Interface mutations in an antibody Fv designed against a Rhizobium DUF6894 protein

The target was a DUF6894 domain-containing protein from Rhizobium, and the sequence used may represent only one domain of it. The site was a largely helical surface, charged at one end and hydrophobic toward the other, with neighboring loops extending the hydrophobic part.

Target sequence: MPRFYFNILSEAGSLDDWEGTELPDLDAARMEAVRDARALMSSAVLLGYDIASRSVEIRNETGDILLVLPFSEAVKRVG

Starting Fv: VH: QVQLVQSGAEVKKPGSSVKVSCKASGGRTLYHALSWVRQAPGQGLEYLGEVLMLLDLTNYNKKFKGRVTITADKSTSTAYMELSSLRSEDTAVYYCARLTDDDNYPEDSQAYWGQGTMVTVSS VL: DVVMTQSPLSLPVTLGQPASISCRSSQSLLDSDGDNLLNWFQQRPGQSPRRLIYKGSNRDSGVPDRFSGSGSGTDFTLKISRVEAEDVGVYYCMQSLQLPLTFGQGTKLEIK

This is the structural model for those sequences.
């Protein structure tokens, strides 16, 4: 299975995922990034922080950027 | 297979500090808040604070905020809780725990507790 | 802070009989999704706590079906349909709606 790396991008720079995750394809990696963004936003909101300006960057094993998902695109805005 | 493993028991004098570690393994532990809870002998459970290790975001129970410092080392998936200016009433078992769920990881929905670290404060 | 109040604080029960523990919060524990962010933990003597119930009524993995949770808003109940010897311990409710996380005082279940 290919390994994907899920880095968190912010104005302060990149928080790199050194471990990576084995997933069957990019579609699975994208869904994992959506789950990661939602989990982090949920945890951050409870702690009193808004982190919606951050993004998940998905890279492959050779370091190629495959996708950049803004946290704001992981949720639907209501109201 | 989430595991939370804490550092060993400590005996401390009043006025000193203690630092307890909690190493997390398995699951997406860096993406969840890791809480610190204590239990004095024969008493109930008391929340001290928590850290979202990936982003180093913290919350402290205001009852303890001046004396509690929680930090994390993401590279080792280890959180630390330091309690300063120890008094005898701080004698307790200190737990790290993952106590909050969200629906984003339904396969990893269980709560997890470390084994506890006994801290004894005596003169 | 959300105040959590348990009753009874001491619960002697005959083996094989039902047991019921009440937990009341000082404010509603319903979140914006309609989930009750109320948890029940069991602490057996000498052990770390273990979660039994989350979101008011959902059993955690591996928890026997004799344990059930019910209630909504501010009033919650943990029931054990038939108490077994291994159920001895202290039971805590905890709210996870807002920080600080707060616990009930605990209910000590004993076999009489």
């Amino acid at each position: 299975m290919p390994r994907f790396y899920f880095n968190i991008l912010s104005e302060a720079g990149s928080l790199d995922d050194w471990e990576g995750t084995e997933l069957p394809d990019l579609d699975a990696a994208r869904m994992e990034a959506v789950r990661d963004a939602r989990a982090l936003m949920s945890s951050a909101v409870l702690l009193g922080y808004d982190i919606a300006s951050r993004s998940v960057e998905i890279r492959n094993e050779t370091g190629d950027i495959l996708l950049v998902l803004p946290f704001s695109e992981a949720v639907k805005r209501v109201g | 297979q989430v595991q939370l493993v804490q550092s060993g028991a400590e005996v401390k004098k009043p006025g000193s500090s203690v630092k307890v570690s909690c190493k997390a393994s398995g699951g997406r532990t860096l993406y969840h808040a890791l809480s610190w809870v204590r239990q004095a002998p024969g008493q109930g459970l008391e929340y001290l604070g928590e850290v979202l290790m990936l982003l180093d975001l913290t919350n402290y129970n205001k009852k303890f905020k001046g004396r509690v410092t929680i930090t994390a080392d993401k590279s080792t998936s280890t959180a630390y809780m330091e309690l300063s200016s120890l008094r005898s009433e701080d004698t307790a078992v200190y737990y790290c725990a993952r106590l909050t769920d969200d629906d984003n990881y339904p396969e990893d929905s269980q709560a997890y507790w470390g084994q506890g670290t006994m801290v004894t404060v005596s003169s | 802070d959300v105040v959590m109040t348990q009753s009874p604080l001491s619960l002697p029960v005959t083996l094989g009989q039902p047991a019921s523990i009440s937990c009341r919060s000082s404010q509603s524990l319903l979140d914006s999704d309609g989930d009750n962010l109320l948890n029940w933990f069991q602490q057996r003597p000498g052990q770390s706590p273990r979660r039994l119930i989350y979101k008011g009524s959902n059993r955690d993995s591996g928890v026997p079906d004799r344990f059930s949770g019910s209630g909504s808003g501010t009033d919650f109940t943990l029931k054990i349909s038939r108490v077994e010897a291994e159920d001895v311990g202290v039971y805590y409710c905890m709210q996870s709606l807002q920080l600080p996380l707060t616990f009930g005082q605990g209910t000590k279940l004993e076999i009489k």

Residues are numbered sequentially along each chain, not by an antibody numbering scheme. All structures and binding effects were computed and would need to be confirmed by experiment.

In the starting model, heavy-chain N104, Y105 and E107 of CDR-H3 gathered around target R35, and heavy-chain R28 of CDR-H1 paired with target E32 and D36. The CDR-H2 leucines covered target L15, L40, A44, L47, Y49 and I51, while light-chain L99 rested against target L46 and L47. Each candidate was made from the best design so far and compared with it.

The first candidate, heavy-chain R28N with Y31R, appeared inconsequential for predicted binding. In CDR-H1, N28 gave up the arginine's salt bridges to target E32 and D36 and its hydrogen bond to target T21. R31 replaced the tyrosine's packing against target D36 and L40 with a salt bridge to D36, which may have offset the loss. Neither mutation was kept.

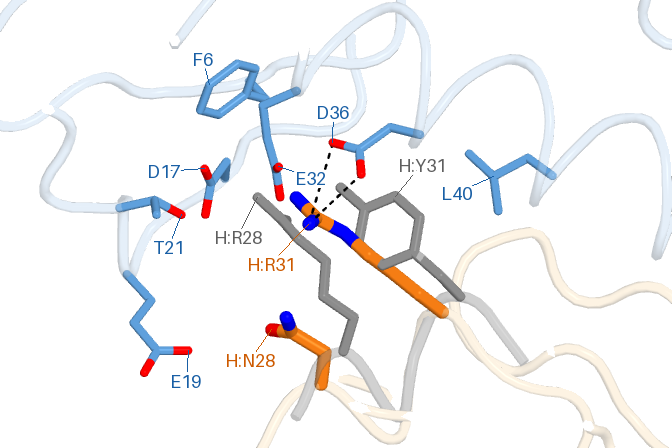
Heavy-chain R28N and Y31R near target T21, E32, D36 and L40, with old side chains in gray, new ones in orange and target residues in blue. Here and below, any dashes link polar atoms that lie close in one sampled model; the text counts only contacts that most of the models share.

Predicted affinity for heavy-chain E107D was essentially unaltered. The shorter aspartate in CDR-H3 no longer formed a salt bridge with target R35, and heavy-chain R28 lost its hydrogen bond to target T21. Neither interaction therefore seemed essential, and the starting design stood.

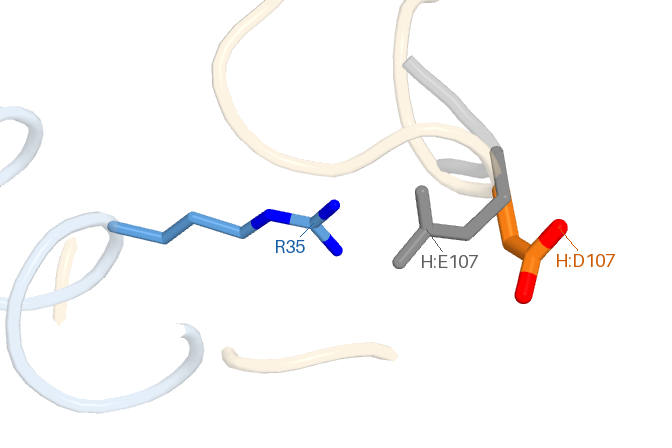
Heavy-chain E107D beside target R35.

When heavy-chain L55N was modeled, the complex was greatly destabilized. This CDR-H2 leucine had lain against target I51, and a polar amide was probably a poor match for that hydrophobic surface. The mutant could not be placed reliably on the target, so its contacts were unknown. Leucine was retained.

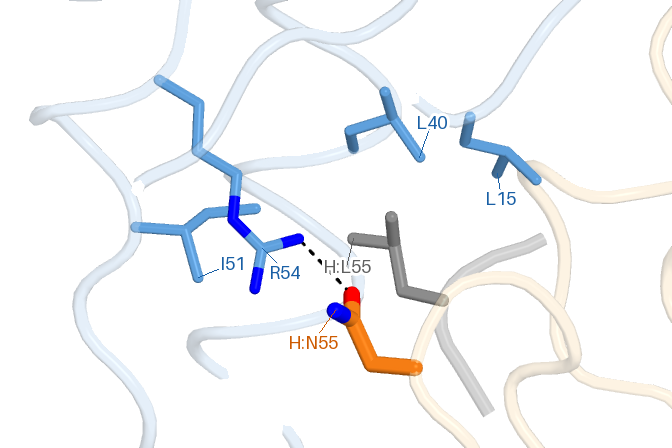
Heavy-chain L55N with target L15, L40, I51 and R54.

Evaluated alone, heavy-chain Y31R was predicted to bind about as strongly as the best design so far. The arginine preserved the packing against target D36 and L40 and added a salt bridge to D36, while heavy-chain R28 stopped packing against target E32. Exposed charge pairs often gain little over contact with water, which might explain the result. The mutation was not adopted.

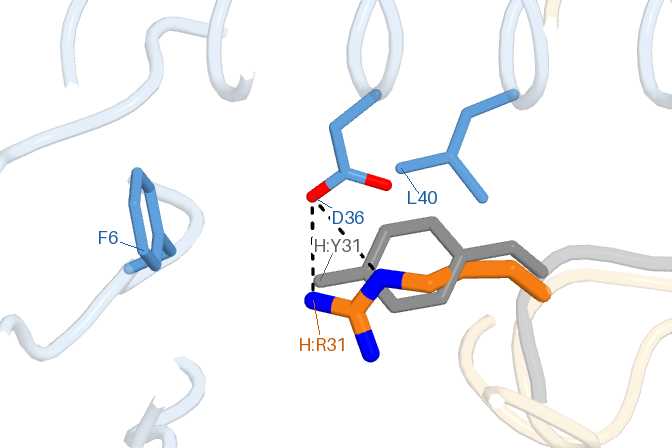
Heavy-chain Y31R with target F6, D36 and L40.

Heavy-chain T58F with light-chain Q98W appeared to make little difference to modeled binding. In CDR-H2, F58 formed a backbone hydrogen bond to target Y49, which the threonine had only grazed. In CDR-L3, W98 lost the glutamine's marginal contact with target L46. That leucine also exchanged light-chain L99 for heavy-chain T100 as a packing partner, among other small rearrangements that seemed to balance. The pair was set aside.

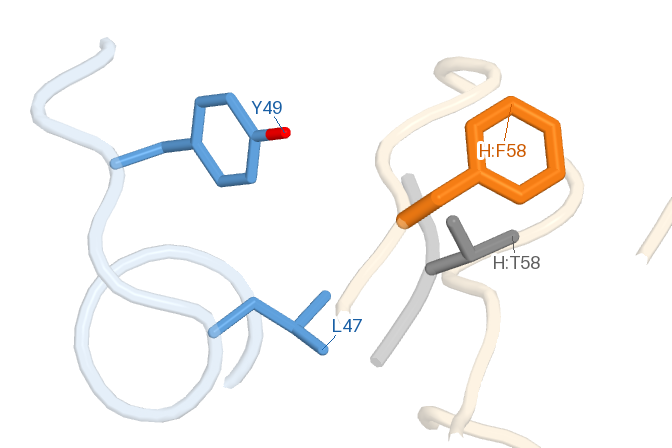
Heavy-chain T58F next to target L47 and Y49.

For light-chain L30V with L99V, computed affinity stayed about the same. Position 30 in CDR-L1 had no persistent target contact with either side chain. The smaller V99 in CDR-L3 still met target L46 but no longer reached L47, suggesting some tolerance at this position. Both leucines were retained.

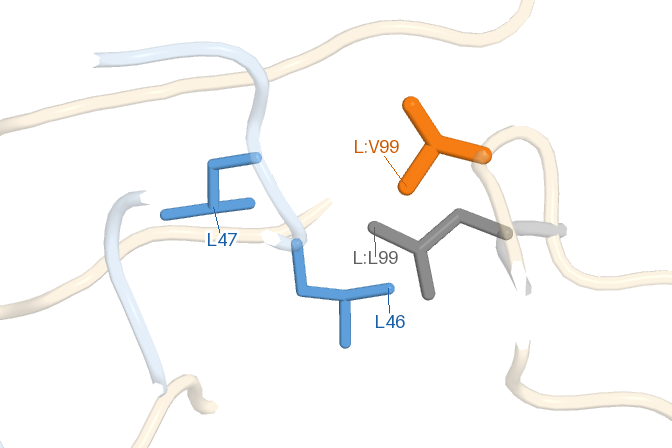
Light-chain L99V with target L46 and L47.

Modeling heavy-chain D102Y left the stability of the complex largely unaffected. Aspartate and tyrosine alike only brushed target A39 from this CDR-H3 position, so the larger ring apparently found nothing useful to pack against. The starting design remained the best so far.

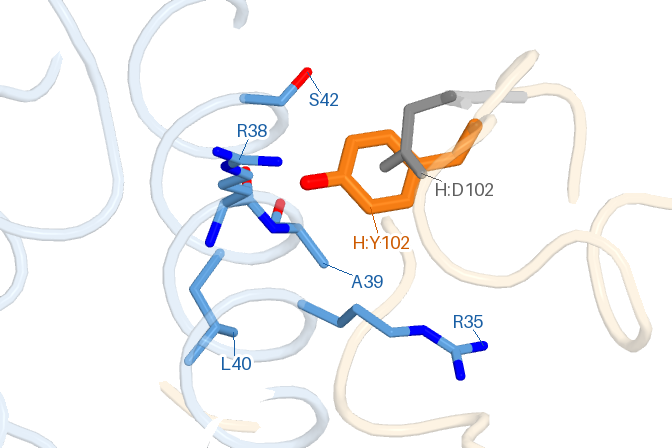
Heavy-chain D102Y near target R35, R38, A39 and S42.

The candidate carrying heavy-chain A33P and D102N was predicted to bind far more strongly than the best design so far. In CDR-H1, A33 had scarcely reached target S43, whereas P33 packed against S43 and L47. N102 settled onto target A39 and hydrogen-bonded to its backbone and to target S43. Unlike a charged aspartate, asparagine can donate side-chain hydrogen bonds, which plausibly suited this helix, although the proline's contribution could not be separated. Elsewhere, heavy-chain T58 gained a backbone hydrogen bond to target Y49, while heavy-chain R28 lost its bond to target T21 and came near the like-charged target R35. Both mutations were carried forward.

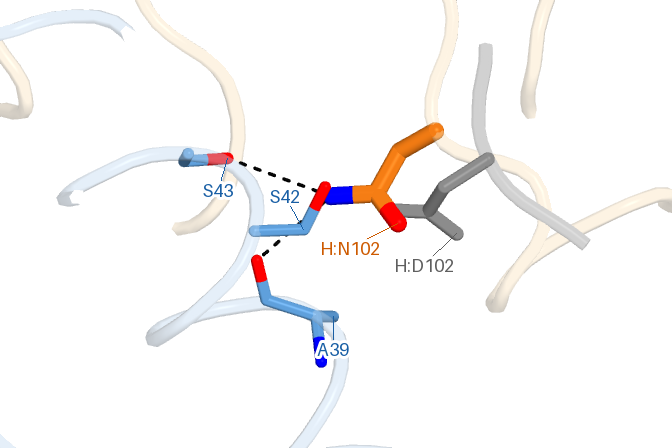
Heavy-chain D102N with target A39, S42 and S43.

Heavy-chain R28S with light-chain S96A appeared detrimental to predicted binding. S28 avoided the like charge of target R35 but forfeited the salt bridges to target E32 and D36, and A96 in CDR-L3 lost a faint contact with target L46. The salt bridges may have mattered here because, unlike in the R28N candidate, no heavy-chain R31 was present to compensate. A light-chain effect could not be excluded, and both mutations were dropped.

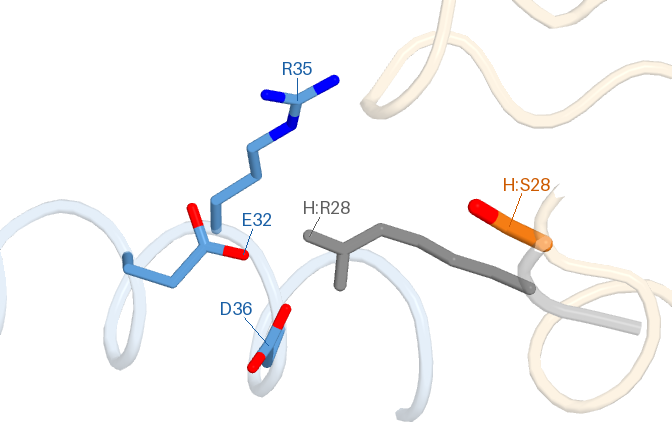
Heavy-chain R28S with target E32, R35 and D36.

Expected affinity for heavy-chain Q110E was effectively unchanged. Neither side chain engaged the target steadily from this part of CDR-H3, so the added charge had no evident partner. Glutamine was kept.

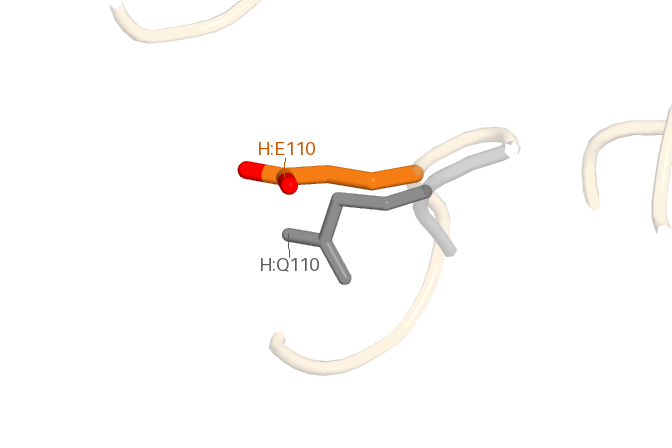
Heavy-chain Q110E, with no target residue close enough to be drawn.

When heavy-chain T29S and S109L were modeled together, the complex was stabilized. Neither position, in CDR-H1 and CDR-H3 respectively, made lasting contact with the target before or after, so direct contacts did not explain the gain. An indirect effect on loop shape was possible: heavy-chain L57 regained packing against target A44 and heavy-chain N59 hydrogen-bonded to the backbone of target L47, although heavy-chain L52 parted from target S43. This candidate became the best design so far.

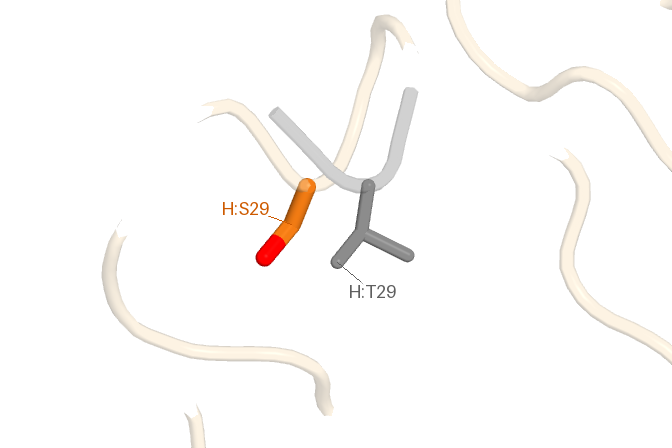
Heavy-chain T29S, with no target residue near enough to be shown.

On evaluation, the Fv with heavy-chain L52W and L57Y was predicted to bind far more weakly than that design. In CDR-H2, position 52 left target L40 for S43, A44 and L47, and position 57 left target A44 and Y49 for L47. The whole pose shifted, adding CDR-H1 contacts with acidic target residues but separating heavy-chain P33 from target S43, heavy-chain L55 from target L40 and heavy-chain T58 from target Y49. One or both rings were probably too bulky for the original fit, and the pair was rejected.

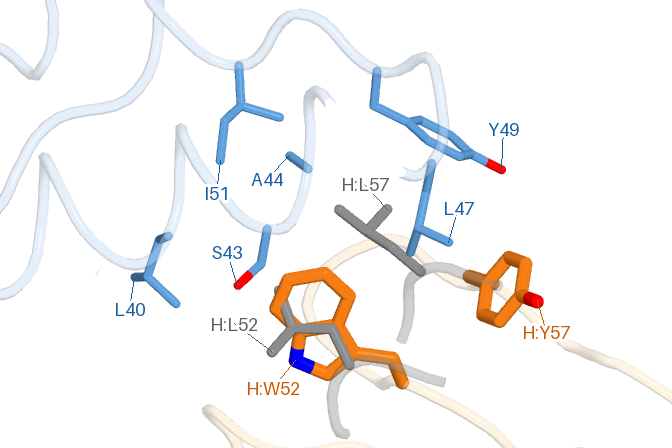
Heavy-chain L52W and L57Y with target L40, S43, A44, L47 and Y49.

Heavy-chain T100I appeared beneficial to binding in the model. Both side chains packed against target L46 from CDR-H3, but isoleucine is larger and lacks the hydroxyl, which likely made it a better partner for a leucine. Heavy-chain Y105 also recovered its packing against target D36. The mutation was carried forward.

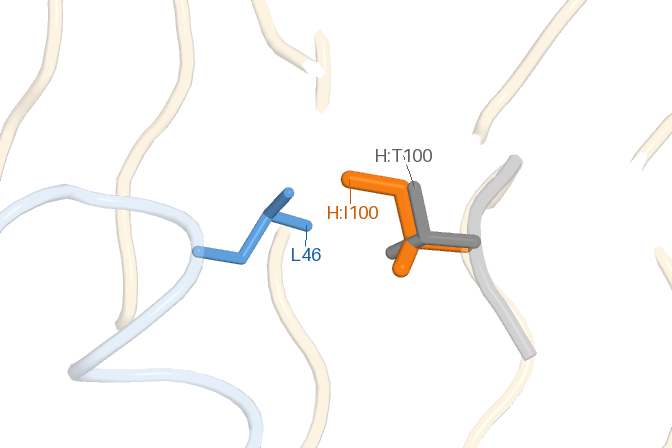
Heavy-chain T100I beside target L46.

Predicted affinity for heavy-chain L55Y with N104H was compromised. Where L55 had rested on target L40, Y55 also reached target I8, L15, I51 and R54, but heavy-chain L57 lost contact with target A44. H104 in CDR-H3 preserved the asparagine's backbone hydrogen bond to target R35 and its packing against R38 and A39. The contacts offered no clear cause for the decline, and neither mutation was kept.

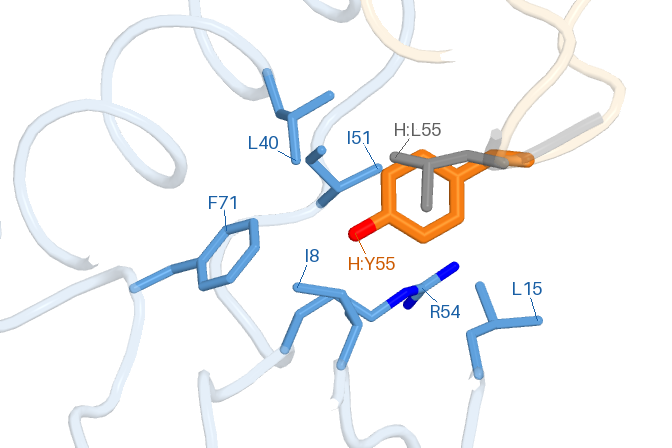
Heavy-chain L55Y among target I8, L15, L40, I51 and R54.

With heavy-chain I100T and N104T, the modeled complex was greatly destabilized. The restored T100 no longer held target L46. T104 packed against target R35, R38 and A39 but lacked the backbone hydrogen bond to R35, and nearby heavy-chain N102 lost its packing against target A39 and its bond to S43. Despite new contacts elsewhere, undoing a favorable mutation while altering position 104 seemed to loosen the hold of CDR-H3. The candidate was discarded.

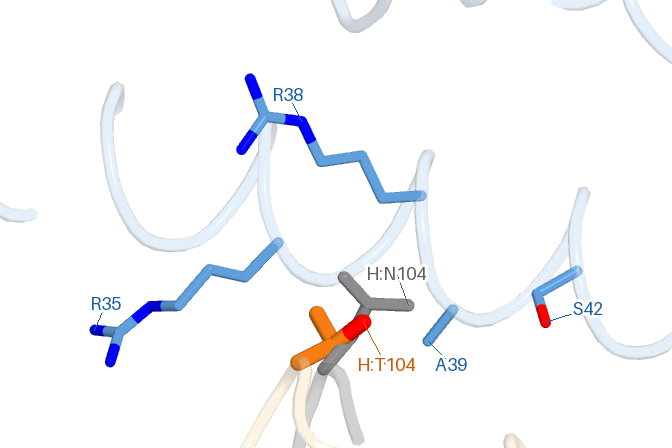
Heavy-chain N104T with target R35, R38, A39 and S42.

Heavy-chain T58V with N104T gave a binder expected to bind more weakly than the best design so far. V58 kept the backbone hydrogen bond to target Y49, and this time T104 kept the bond to target R35 along with the packing against R38 and A39. The contacts thus left the loss unexplained. A β-branched threonine might have suited the CDR-H3 backbone less well than asparagine, but the valine could also have been responsible. Both were set aside.

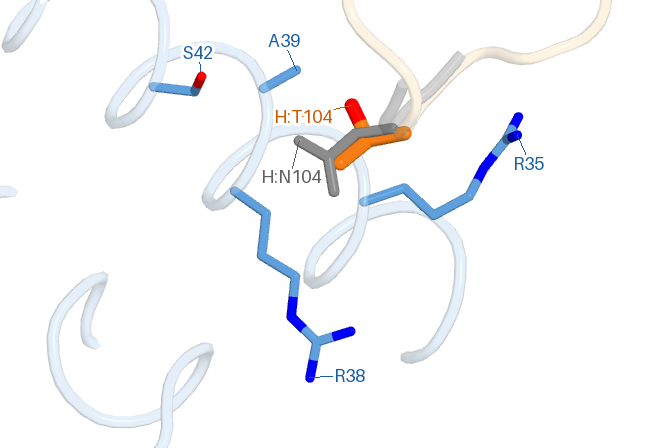
Heavy-chain N104T alongside target R35, R38, A39 and S42.

Heavy-chain L55Y with N59Y appeared detrimental to computed binding. Y55 again spread from target L40 onto I8, L15, I51 and R54. Also in CDR-H2, Y59 only skimmed target L47, losing the asparagine's packing and its hydrogen bond to that residue's backbone. This loss was a plausible cause, though a cost from Y55 would fit both candidates that contained it. Neither mutation was adopted.

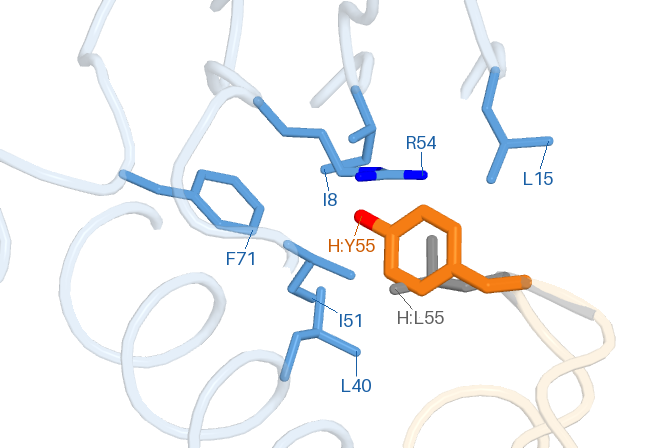
Heavy-chain L55Y with target I8, L15, L40, I51, R54 and F71.

The best design overall carried heavy-chain T29S, A33P, T100I, D102N and S109L, with the light chain unchanged. It was predicted to bind far better than the starting Fv, and its interface was modeled with confidence.

Final Fv: VH: QVQLVQSGAEVKKPGSSVKVSCKASGGRSLYHPLSWVRQAPGQGLEYLGEVLMLLDLTNYNKKFKGRVTITADKSTSTAYMELSSLRSEDTAVYYCARLIDNDNYPEDLQAYWGQGTMVTVSS VL: DVVMTQSPLSLPVTLGQPASISCRSSQSLLDSDGDNLLNWFQQRPGQSPRRLIYKGSNRDSGVPDRFSGSGSGTDFTLKISRVEAEDVGVYYCMQSLQLPLTFGQGTKLEIK

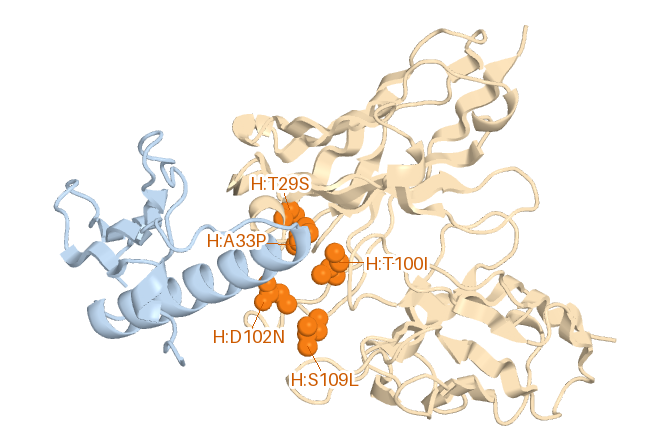
The final complex, with the target in pale blue, the binder in pale orange and side chains that differ from the start as orange spheres.

Taken together, the predictions favored a binder that followed the target helix with close packing and well-placed hydrogen bonds. Heavy-chain P33 and N102, favorable as a pair, supplied a compact ring and an amide donor at target A39 and S43. Heavy-chain N104 and Y105 covered target R35 to A39, and isoleucine was preferred to threonine at heavy-chain position 100, opposite target L46. The hydrophobic surface around target L15, L40, A44 and Y49 was served by the CDR-H2 leucines, with heavy-chain T58 and N59 hydrogen-bonding at target Y49 and L47. Heavy-chain S29 and L109 were jointly favored without steady contacts of their own.

The predictions argued against polar asparagine at heavy-chain position 55 and against paired aromatics at 52 and 57. They also counseled caution with heavy-chain R28S, L55Y, N59Y and replacements of N104, although these were seen only in combination. Adding a salt bridge at heavy-chain position 31 or removing one at 107 mattered little, and wider contact did not by itself bring stronger predicted binding. What the models favored was aliphatic side chains on the target's hydrophobic patches and small polar ones where its helix offered hydrogen bonds.